# An antibody Fv against a Spiroplasma nuclease

The target was a putative pre-16S rRNA nuclease from Spiroplasma, possibly just one domain of the protein. The site covered two helical stretches and nearby loops, a surface mixing leucines with polar and acidic side chains.

Target sequence: MAKYYLAVDVGSKTLGLATSQGLIATGYGVYRFPENDFLQAAQYLAGLITTEQFSDIIVGYPKNMNNTIGPRALMVSDFVNLLKQLLDPTITIHLVDERLTTHQAHQIMLEANLSRQKRKQKKDSLAAQLILETYLHQK

Starting Fv: VH: QVQLVQSGAEVKKPGASVKVSCKAFGYNFRKLRVHWVRQAPGQGLEWVGWISFGRDATNYAQKFQGRVTMTRDTSISTAYMELSRLRSDDTAVYYCARLDHFPLTFDIWGQGTMVTVSS VL: DIQMTQSPSSVSASVGDRVTIACRASESVLKILNWYQQRPGKAPQLLIYAASSLESGVPSRFSGSGSGTDFTLTINSLQPEDFATYYCQQYMRGISTFGGGTKLEIK

A model of the two together, with the target as the first chain:
């Protein structure tokens, strides 16, 4: 069965997106929505998943550094529950530990010596790209 | 202009099979999920299932499992629904409909195909 | 599967009347609840999506409300073209079900 991956970095007013057809993750952009309107965010994402025919959804899950569940992790859990209610059973959702990916994204942007004028969209989606790479590497 | 056009009416005997076609015009058919909905005379709408074109995936209502097969031919932008071992209570108009990805609605419908099952 | 119950199954009304149609889901469908109009001999047409949003081109005399399990469609000041059958529809987890329909007839 062919796999098509979509990784999602869930924020309070943005979804950062990245995609892969196998081994290499590519930034896909950012969807912006009214702050905390997670139903609208989940509806958008369910529509995108259906239209682009993604098979596997990779969601970053940010536990606290002491491995406990904080408010951001609860927000992500609630979003995933909404998304599951919208998605058909042929689509699989995976959670990936996000504790270090935001820090890694910041460090990569600093080290890359950003020379391109249109780098903003790639910056906004970089966390999702790292989430997806983490998932694909562990497989 | 976006449009779904279905094959013509069919008359079948019990035990036979029927295959209804639904051809799409005016959009990228390869990214679509096509749903089938039927309506017996004087009755309400009944969902049959869907086919997704990029993932080789289908989902059928439990009532139709084992009797329905949905297929597609992307080269001619056409979806098919085949219903086997027909019974008289399968007499209905069969519609195809496009799932609009946001907000997950059936916004475009075919004109319907009457299938009559009689001995 | 989520069962959708519509009431009434039919209603007789006059041009100019206000009509309310109810739809109840057997479990929460959030706001993923759509309304369709079907005129005799025609395919259904989308009226309202996401419980309360009007589809483009739908007259403002139509309105929808509700969330969770209980939803209503309201038609203010009925017109001759509104005599049709109305269906609610949910789409949770890739499975759709329709209400049994409400036939709106001229009195």
């Amino acid at each position: 069965m062919a796999k098509y991956y979509l990784a999602v970095d869930v924020g309070s007013k943005t979804l950062g997106l990245a995609t892969s057809q196998g081994l290499i993750a590519t930034g896909y952009g950012v969807y912006r929505f009214p702050e905390n309107d997670f139903l609208q965010a989940a509806q958008y994402l369910a529509g995108l998943i259906t239209t682009e025919q993604f098979s596997d959804i990779i969601v970053g899950y940010p536990k606290n550094m002491n491995n406990t569940i904080g408010p951001r992790a609860l927000m992500v859990s609630d979003f995933v529950n909404l998304l599951k209610q919208l998605l058909d059973p042929t689509i699989t959702i995976h959670l990936v530990d996000e504790r270090l990916t935001t820090h890694q994204a910041h460090q990569i942007m600093l080290e890359a010596n950003l020379s391109r004028q249109k780098r903003k969209q790639k910056k906004d989606s970089l966390a999702a790209q790292l989430i997806l790479e983490t998932y694909l590497h562990q497989k | 202009q976006v449009q779904l056009v279905q094959s013509g009416a069919e008359v079948k005997k019990p035990g036979a099979s029927v295959k209804v076609s639904c051809k799409a015009f005016g959009y990228n058919f390869r990214k679509l999920r096509v749903h089938w909905v039927r309506q017996a005379p004087g009755q309400g709408l009944e969902w049959v299932g869907w086919i997704s074109f990029g993932r080789d995936a289908t989902n059928y209502a439990q009532k139709f499992q084992g009797r329905v097969t949905m297929t597609r031919d992307t080269s001619i932008s056409t979806a098919y629904m085949e219903l086997s071992r027909l019974r008289s209570d399968d007499t209905a108009v069969y519609y195809c409909a496009r799932l609009d990805h946001f907000p997950l609605t059936f916004d475009i419908w075919g004109q319907g195909t009457m299938v009559t099952v009689s001995s | 599967d989520i069962q959708m119950t519509q009431s009434p199954s039919s209603v007789s009304a006059s041009v100019g009347d206000r009509v309310t149609i109810a739809c109840r889901a057997s479990e929460s469908v959030l706001k993923i609840l759509n309304w369709y109009q079907q005129r005799p001999g025609k395919a259904p047409q989308l009226l309202i999506y996401a419980a309360s949003s009007l589809e483009s081109g739908v007259p403002s005399r139509f309105s929808g409300s509700g969330s969770g399990t209980d939803f209503t469609l309201t038609i203010n000041s009925l017109q001759p073209e509104d005599f049709a059958t109305y269906y609610c529809q949910q789409y949770m987890r890739g499975i759709s079900t329709f209400g049994g329909g409400t036939k709106l007839e001229i009195k």

All structures and effects on binding here were a prediction model's guesses, presumably reasonable but never measured. A script chose each swap and applied it to the baseline, the best design up to that point. Numbering ran sequentially along each chain, without an antibody scheme, and residues not marked heavy or light belong to the target.

## Glancing contacts in CDR-H3 and CDR-L3

The first design carried heavy p.Leu99Phe in CDR-H3, where the leucine only grazed Thr50. Computationally, this binder compared unfavorably with the baseline, and the swap was dropped. The variant could not be placed reliably on the target, so there were no new contacts to read. The rigid ring may have needed more room than the loop offered.

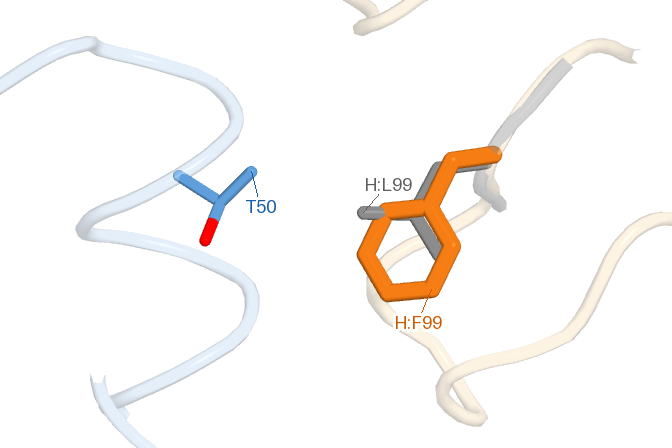
Heavy p.Leu99Phe laid onto the baseline pose beside Thr50, with the old side chain gray, the new one orange and the target blue. Each close-up shows one of several predicted models, with close polar atoms joined by dashes; the text counts only contacts that most of the models share.

Light p.Gly94Tyr replaced a CDR-L3 glycine that brushed Leu86, Leu87 and Asp88. Its predicted consequence for complex formation was a loss, and glycine stayed. No trustworthy arrangement of the complex emerged. Glycine takes little space and allows unusual backbone angles, either of which could have mattered so close to the target.

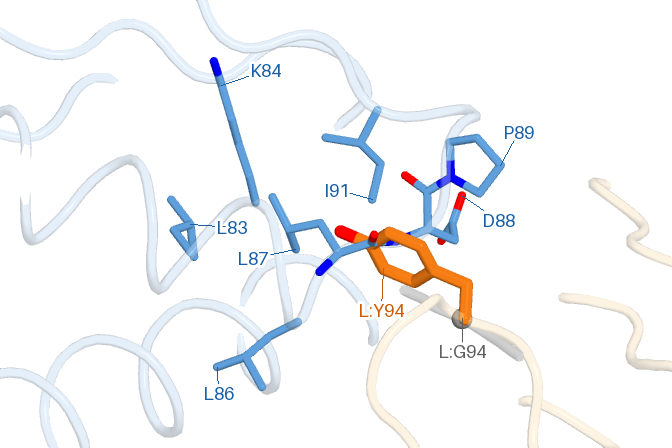
Light p.Gly94Tyr laid onto the baseline pose, with target residues including Leu86, Leu87 and Asp88.

## The basic residues of CDR-H1 and CDR-H2

Heavy p.Lys31Gly changed a CDR-H1 lysine that lay against Thr51 and formed a salt bridge with Glu52. With this swap made, the Fv was expected to bind worse, so the baseline stood. The variant's position was uncertain, but glycine could supply neither the charge nor the aliphatic stem, which probably accounted for the loss.

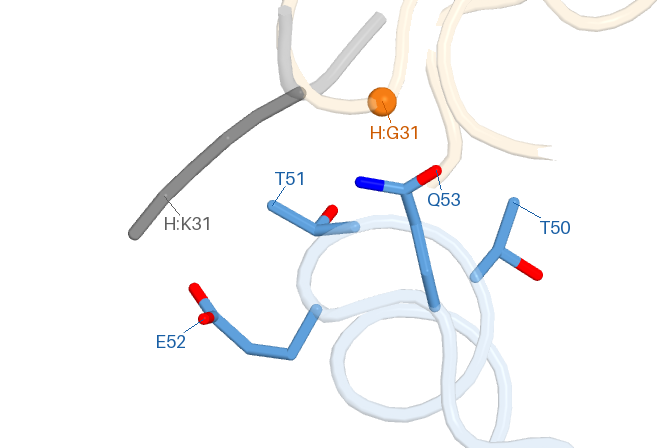
Heavy p.Lys31Gly with target Thr50, Thr51, Glu52 and Gln53.

In CDR-H2, heavy p.Arg55Asn replaced an arginine that rested on Gln53, made a backbone hydrogen bond to it and also hydrogen-bonded to Thr90. In the computation, the asparagine design bound less well than the baseline and was set aside. It gave no dependable pose. Asparagine, though polar, may have been too short to span the same surface.

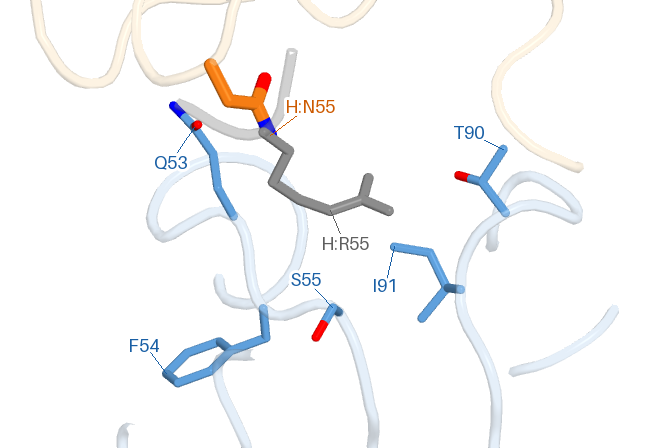
Heavy p.Arg55Asn with target residues including Gln53 and Thr90.

## CDR-H3 and the helix around Gln43

Heavy p.Pro103Thr altered a CDR-H3 proline that had no consistent contact with the target. The modelled consequence for complex formation was a large gain, and this design became the baseline.

The threonine itself only skimmed Gln43, but the contacts of its neighbor changed. Heavy Phe102 traded its packing against Gln43 for a backbone hydrogen bond to that residue, and settled against Gly47 and Leu48. Light Ile32 also lost its packing against Gln43. Proline restricts the backbone, so replacing it probably let the loop seat the phenyl ring on the helix, where Gly47 left room for it.

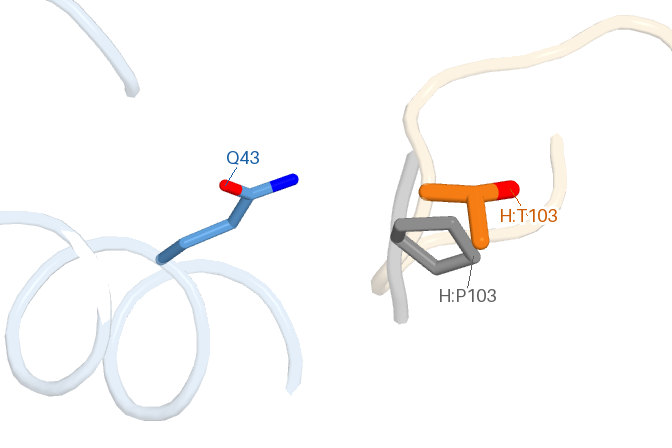
Heavy p.Pro103Thr beside target Gln43.

## The loops surrounding CDR-H3

Heavy p.Arg55Tyr returned to the CDR-H2 arginine, which now lay against Met1 as well as Gln53 and retained its hydrogen bonds to Gln53 and Thr90. With tyrosine there, the Fv was predicted to bind far worse, and arginine stayed.

Tyrosine preserved the packing and the backbone bond to Gln53, but not the bond to Thr90. Farther off, heavy Phe102 lost its backbone bond to Gln43, while light Ile32 regained its contact there. Taken with the asparagine result, this suggested that arginine's reach or charge helped set how the whole Fv sat.

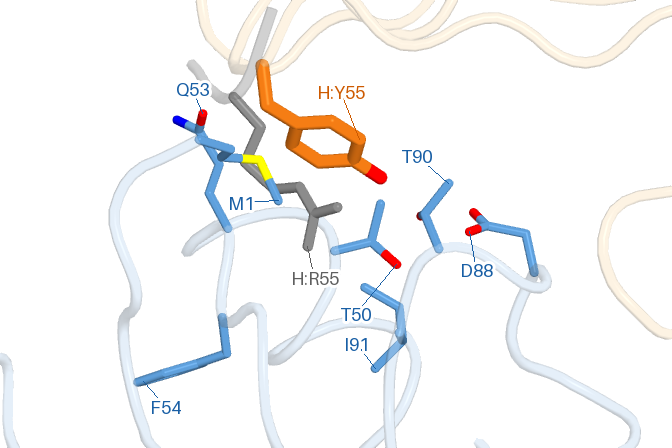
Heavy p.Arg55Tyr with target residues including Met1, Gln53 and Thr90.

Light p.Ile32Leu moved the branch point of a CDR-L1 side chain that leaned on Leu86. Computationally, this design bound comparably to the baseline, which was retained. Leucine made only faint contact with Gln43 and Leu86, so a snug fit here seemed to count for little.

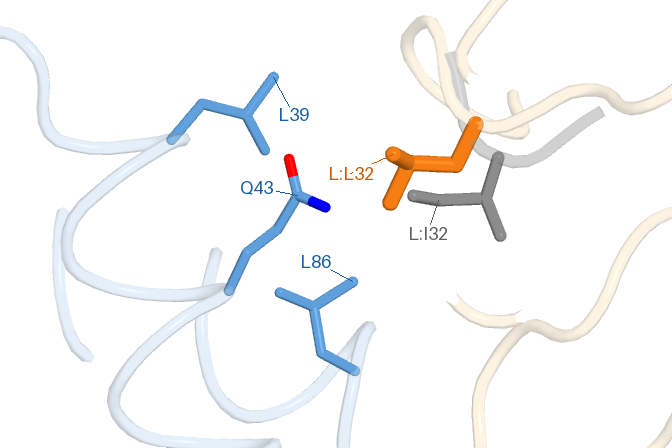
Light p.Ile32Leu with target Leu39, Gln43 and Leu86.

Light p.Ile32Val shortened the same isoleucine, still against Leu86, by one carbon. It made no appreciable difference to predicted complex formation and was not adopted. Valine just reached Leu86, supporting the idea that this position accepted aliphatic side chains of several shapes.

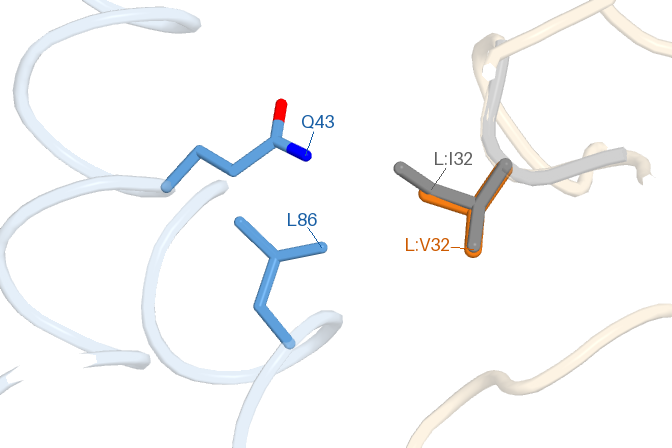
Light p.Ile32Val with target Gln43 and Leu86.

Heavy p.Arg33Pro replaced the CDR-H1 arginine that formed a salt bridge with Asp88. Once that swap was made, the Fv was expected to bind far worse, and the baseline held. The complex had no reliable geometry. Proline removed the charge and may also have distorted the backbone, and this design could not separate those effects.

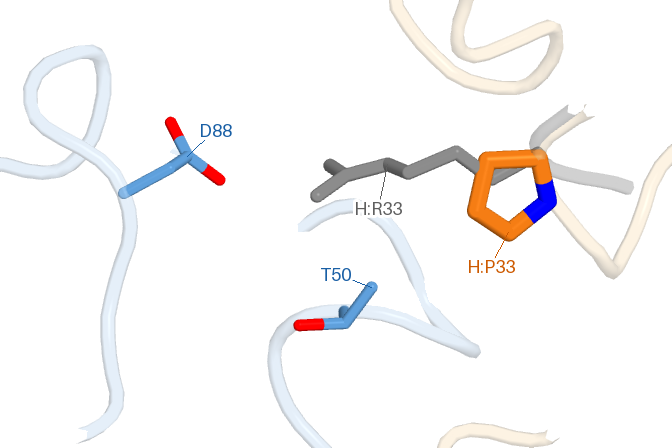
Heavy p.Arg33Pro laid onto the baseline pose, with target Thr50 and Asp88.

Light p.Arg93Asn changed a CDR-L3 arginine that held Gln85 through packing, a backbone-to-backbone hydrogen bond and further hydrogen bonding. In the model, this binder compared unfavorably with the baseline and was discarded. Only the bond between the backbones survived, implying that the long side chain had made its own contribution at Gln85.

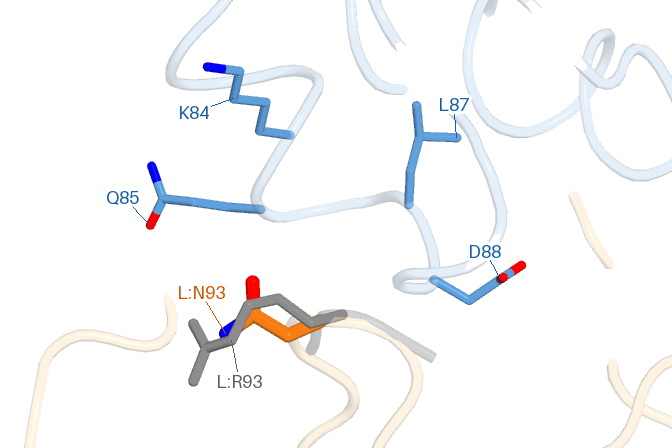
Light p.Arg93Asn with target Lys84, Gln85, Leu87 and Asp88.

Heavy p.Lys31Tyr put an aromatic ring in place of the lysine that still touched Thr51 and paired with Glu52. The computed consequence for complex formation was a large loss, so lysine remained. Like the glycine variant, this one could not be positioned with any certainty. Losses with both a tiny and a bulky neutral residue pointed to the charge as the likely requirement.

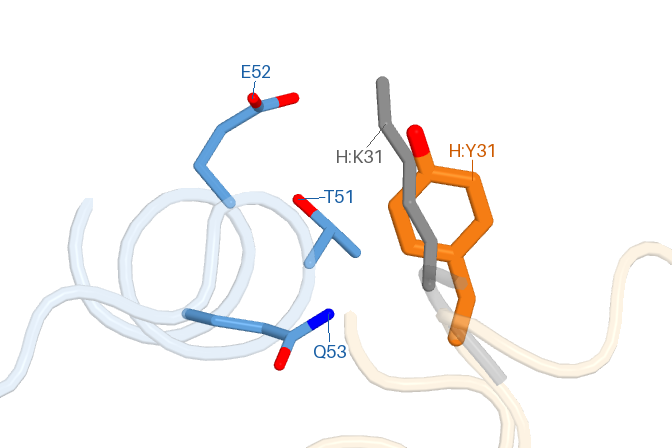
Heavy p.Lys31Tyr with target Thr51, Glu52 and Gln53.

## CDR-H3 over Thr50 and Thr51

Heavy p.His101Asn exchanged a histidine that lay across Gly47, Thr50 and Thr51 and hydrogen-bonded to Thr51. With asparagine in place, the Fv was predicted to bind better, and the swap joined heavy p.Pro103Thr in the baseline.

Asparagine kept the Thr50 contact and the hydrogen bond but gave up the packing against Gly47 and Thr51. The contacts alone did not explain the gain. Possibly the smaller amide satisfied the threonine with less crowding.

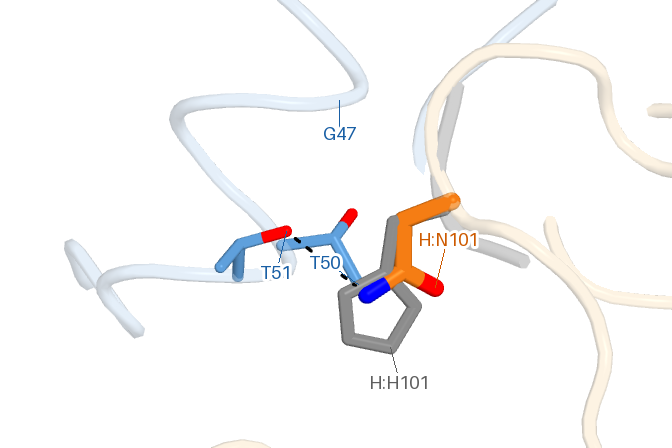
Heavy p.His101Asn with target Gly47, Thr50 and Thr51.

## CDR-H1 and CDR-L1

Heavy p.Arg30Thr replaced a CDR-H1 arginine linked to Gln53 by a backbone hydrogen bond. Computationally, the threonine design bound much like the baseline and was not carried forward. The bond persisted, presumably because it did not depend on the side chain at this position.

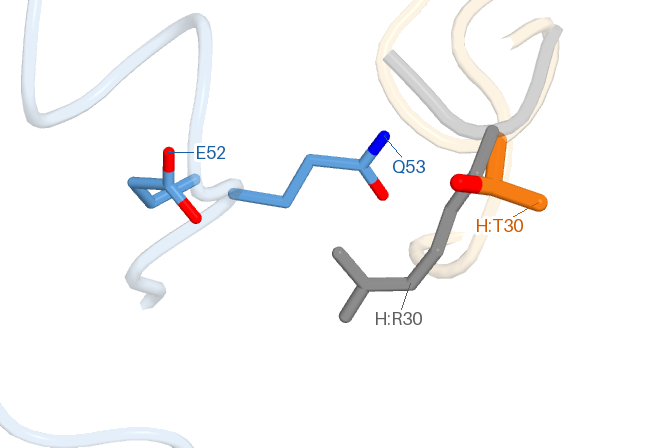
Heavy p.Arg30Thr with target Glu52 and Gln53.

Next door, heavy p.Phe29Ile changed a phenylalanine with no lasting target contact. Predicted complex formation was essentially unchanged, and phenylalanine stayed. Isoleucine did not engage the target either, and may have supported the loop about as well.

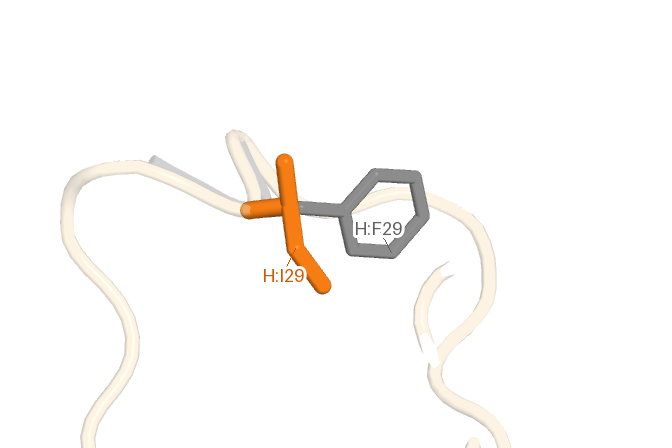
Heavy p.Phe29Ile, with no target residue near enough to be drawn.

Light p.Leu30Met replaced a CDR-L1 leucine that sat against Leu82. With this swap, the Fv was expected to bind about equally well, leaving the baseline in place. Methionine lay against Leu39 and Leu86 instead, apparently exchanging one hydrophobic arrangement for another of similar value.

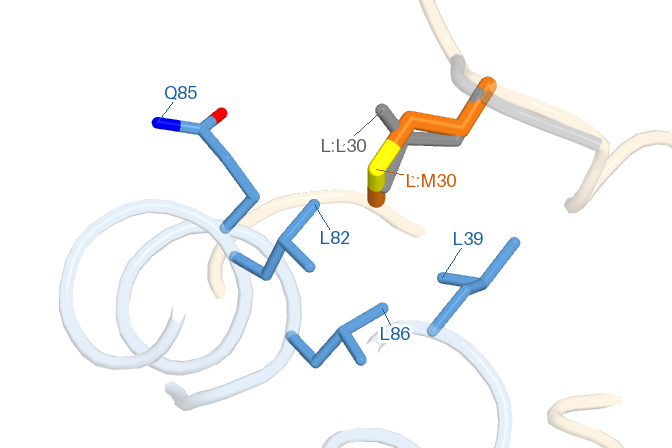
Light p.Leu30Met with target Leu39, Leu82, Gln85 and Leu86.

## The whole interface

The best design carried heavy p.Pro103Thr and heavy p.His101Asn. It was predicted to bind far better than the starting Fv, and its interface was modelled with confidence.

Final Fv: VH: QVQLVQSGAEVKKPGASVKVSCKAFGYNFRKLRVHWVRQAPGQGLEWVGWISFGRDATNYAQKFQGRVTMTRDTSISTAYMELSRLRSDDTAVYYCARLDNFTLTFDIWGQGTMVTVSS VL: DIQMTQSPSSVSASVGDRVTIACRASESVLKILNWYQQRPGKAPQLLIYAASSLESGVPSRFSGSGSGTDFTLTINSLQPEDFATYYCQQYMRGISTFGGGTKLEIK

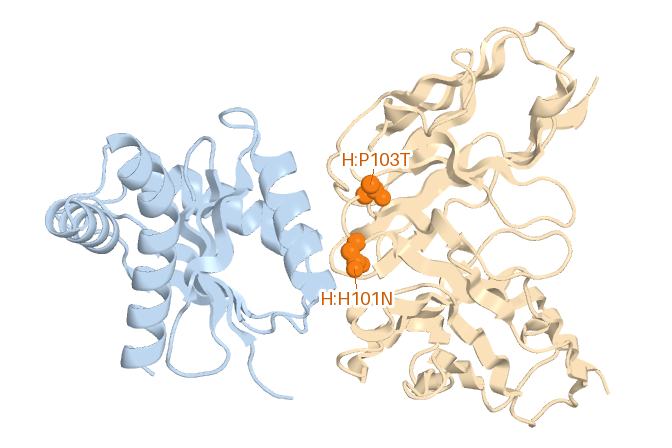
The whole final complex, with the target pale blue, the binder pale orange and the side chains that differ from the start as orange spheres.

The predictions favored long, basic side chains facing the target's acids and glutamines: heavy Lys31 at Glu52, heavy Arg33 at Asp88, heavy Arg55 at Gln53 and light Arg93 at Gln85. The bond from heavy Arg55 to Thr90 was absent from the final model, so that bond alone probably did not explain the preference for arginine. Heavy Trp50 against Asp88 and light Met92 against Gln85 also belonged to the interface, but were never varied.

In CDR-H3, they favored a compact hydrogen-bonding asparagine at heavy 101 and threonine over proline at heavy 103. Between these, heavy Phe102, itself untested, lay against Tyr44, Gly47 and Leu48. Light 30 and 32 accepted the other hydrophobic side chains tried against the target's leucines, and heavy 29 and 30 tolerated their swaps without benefit. What the predictions discouraged was aromatic bulk at heavy 99 or light 94, proline at heavy 33, and neutral replacements for the basic side chains that engaged the target.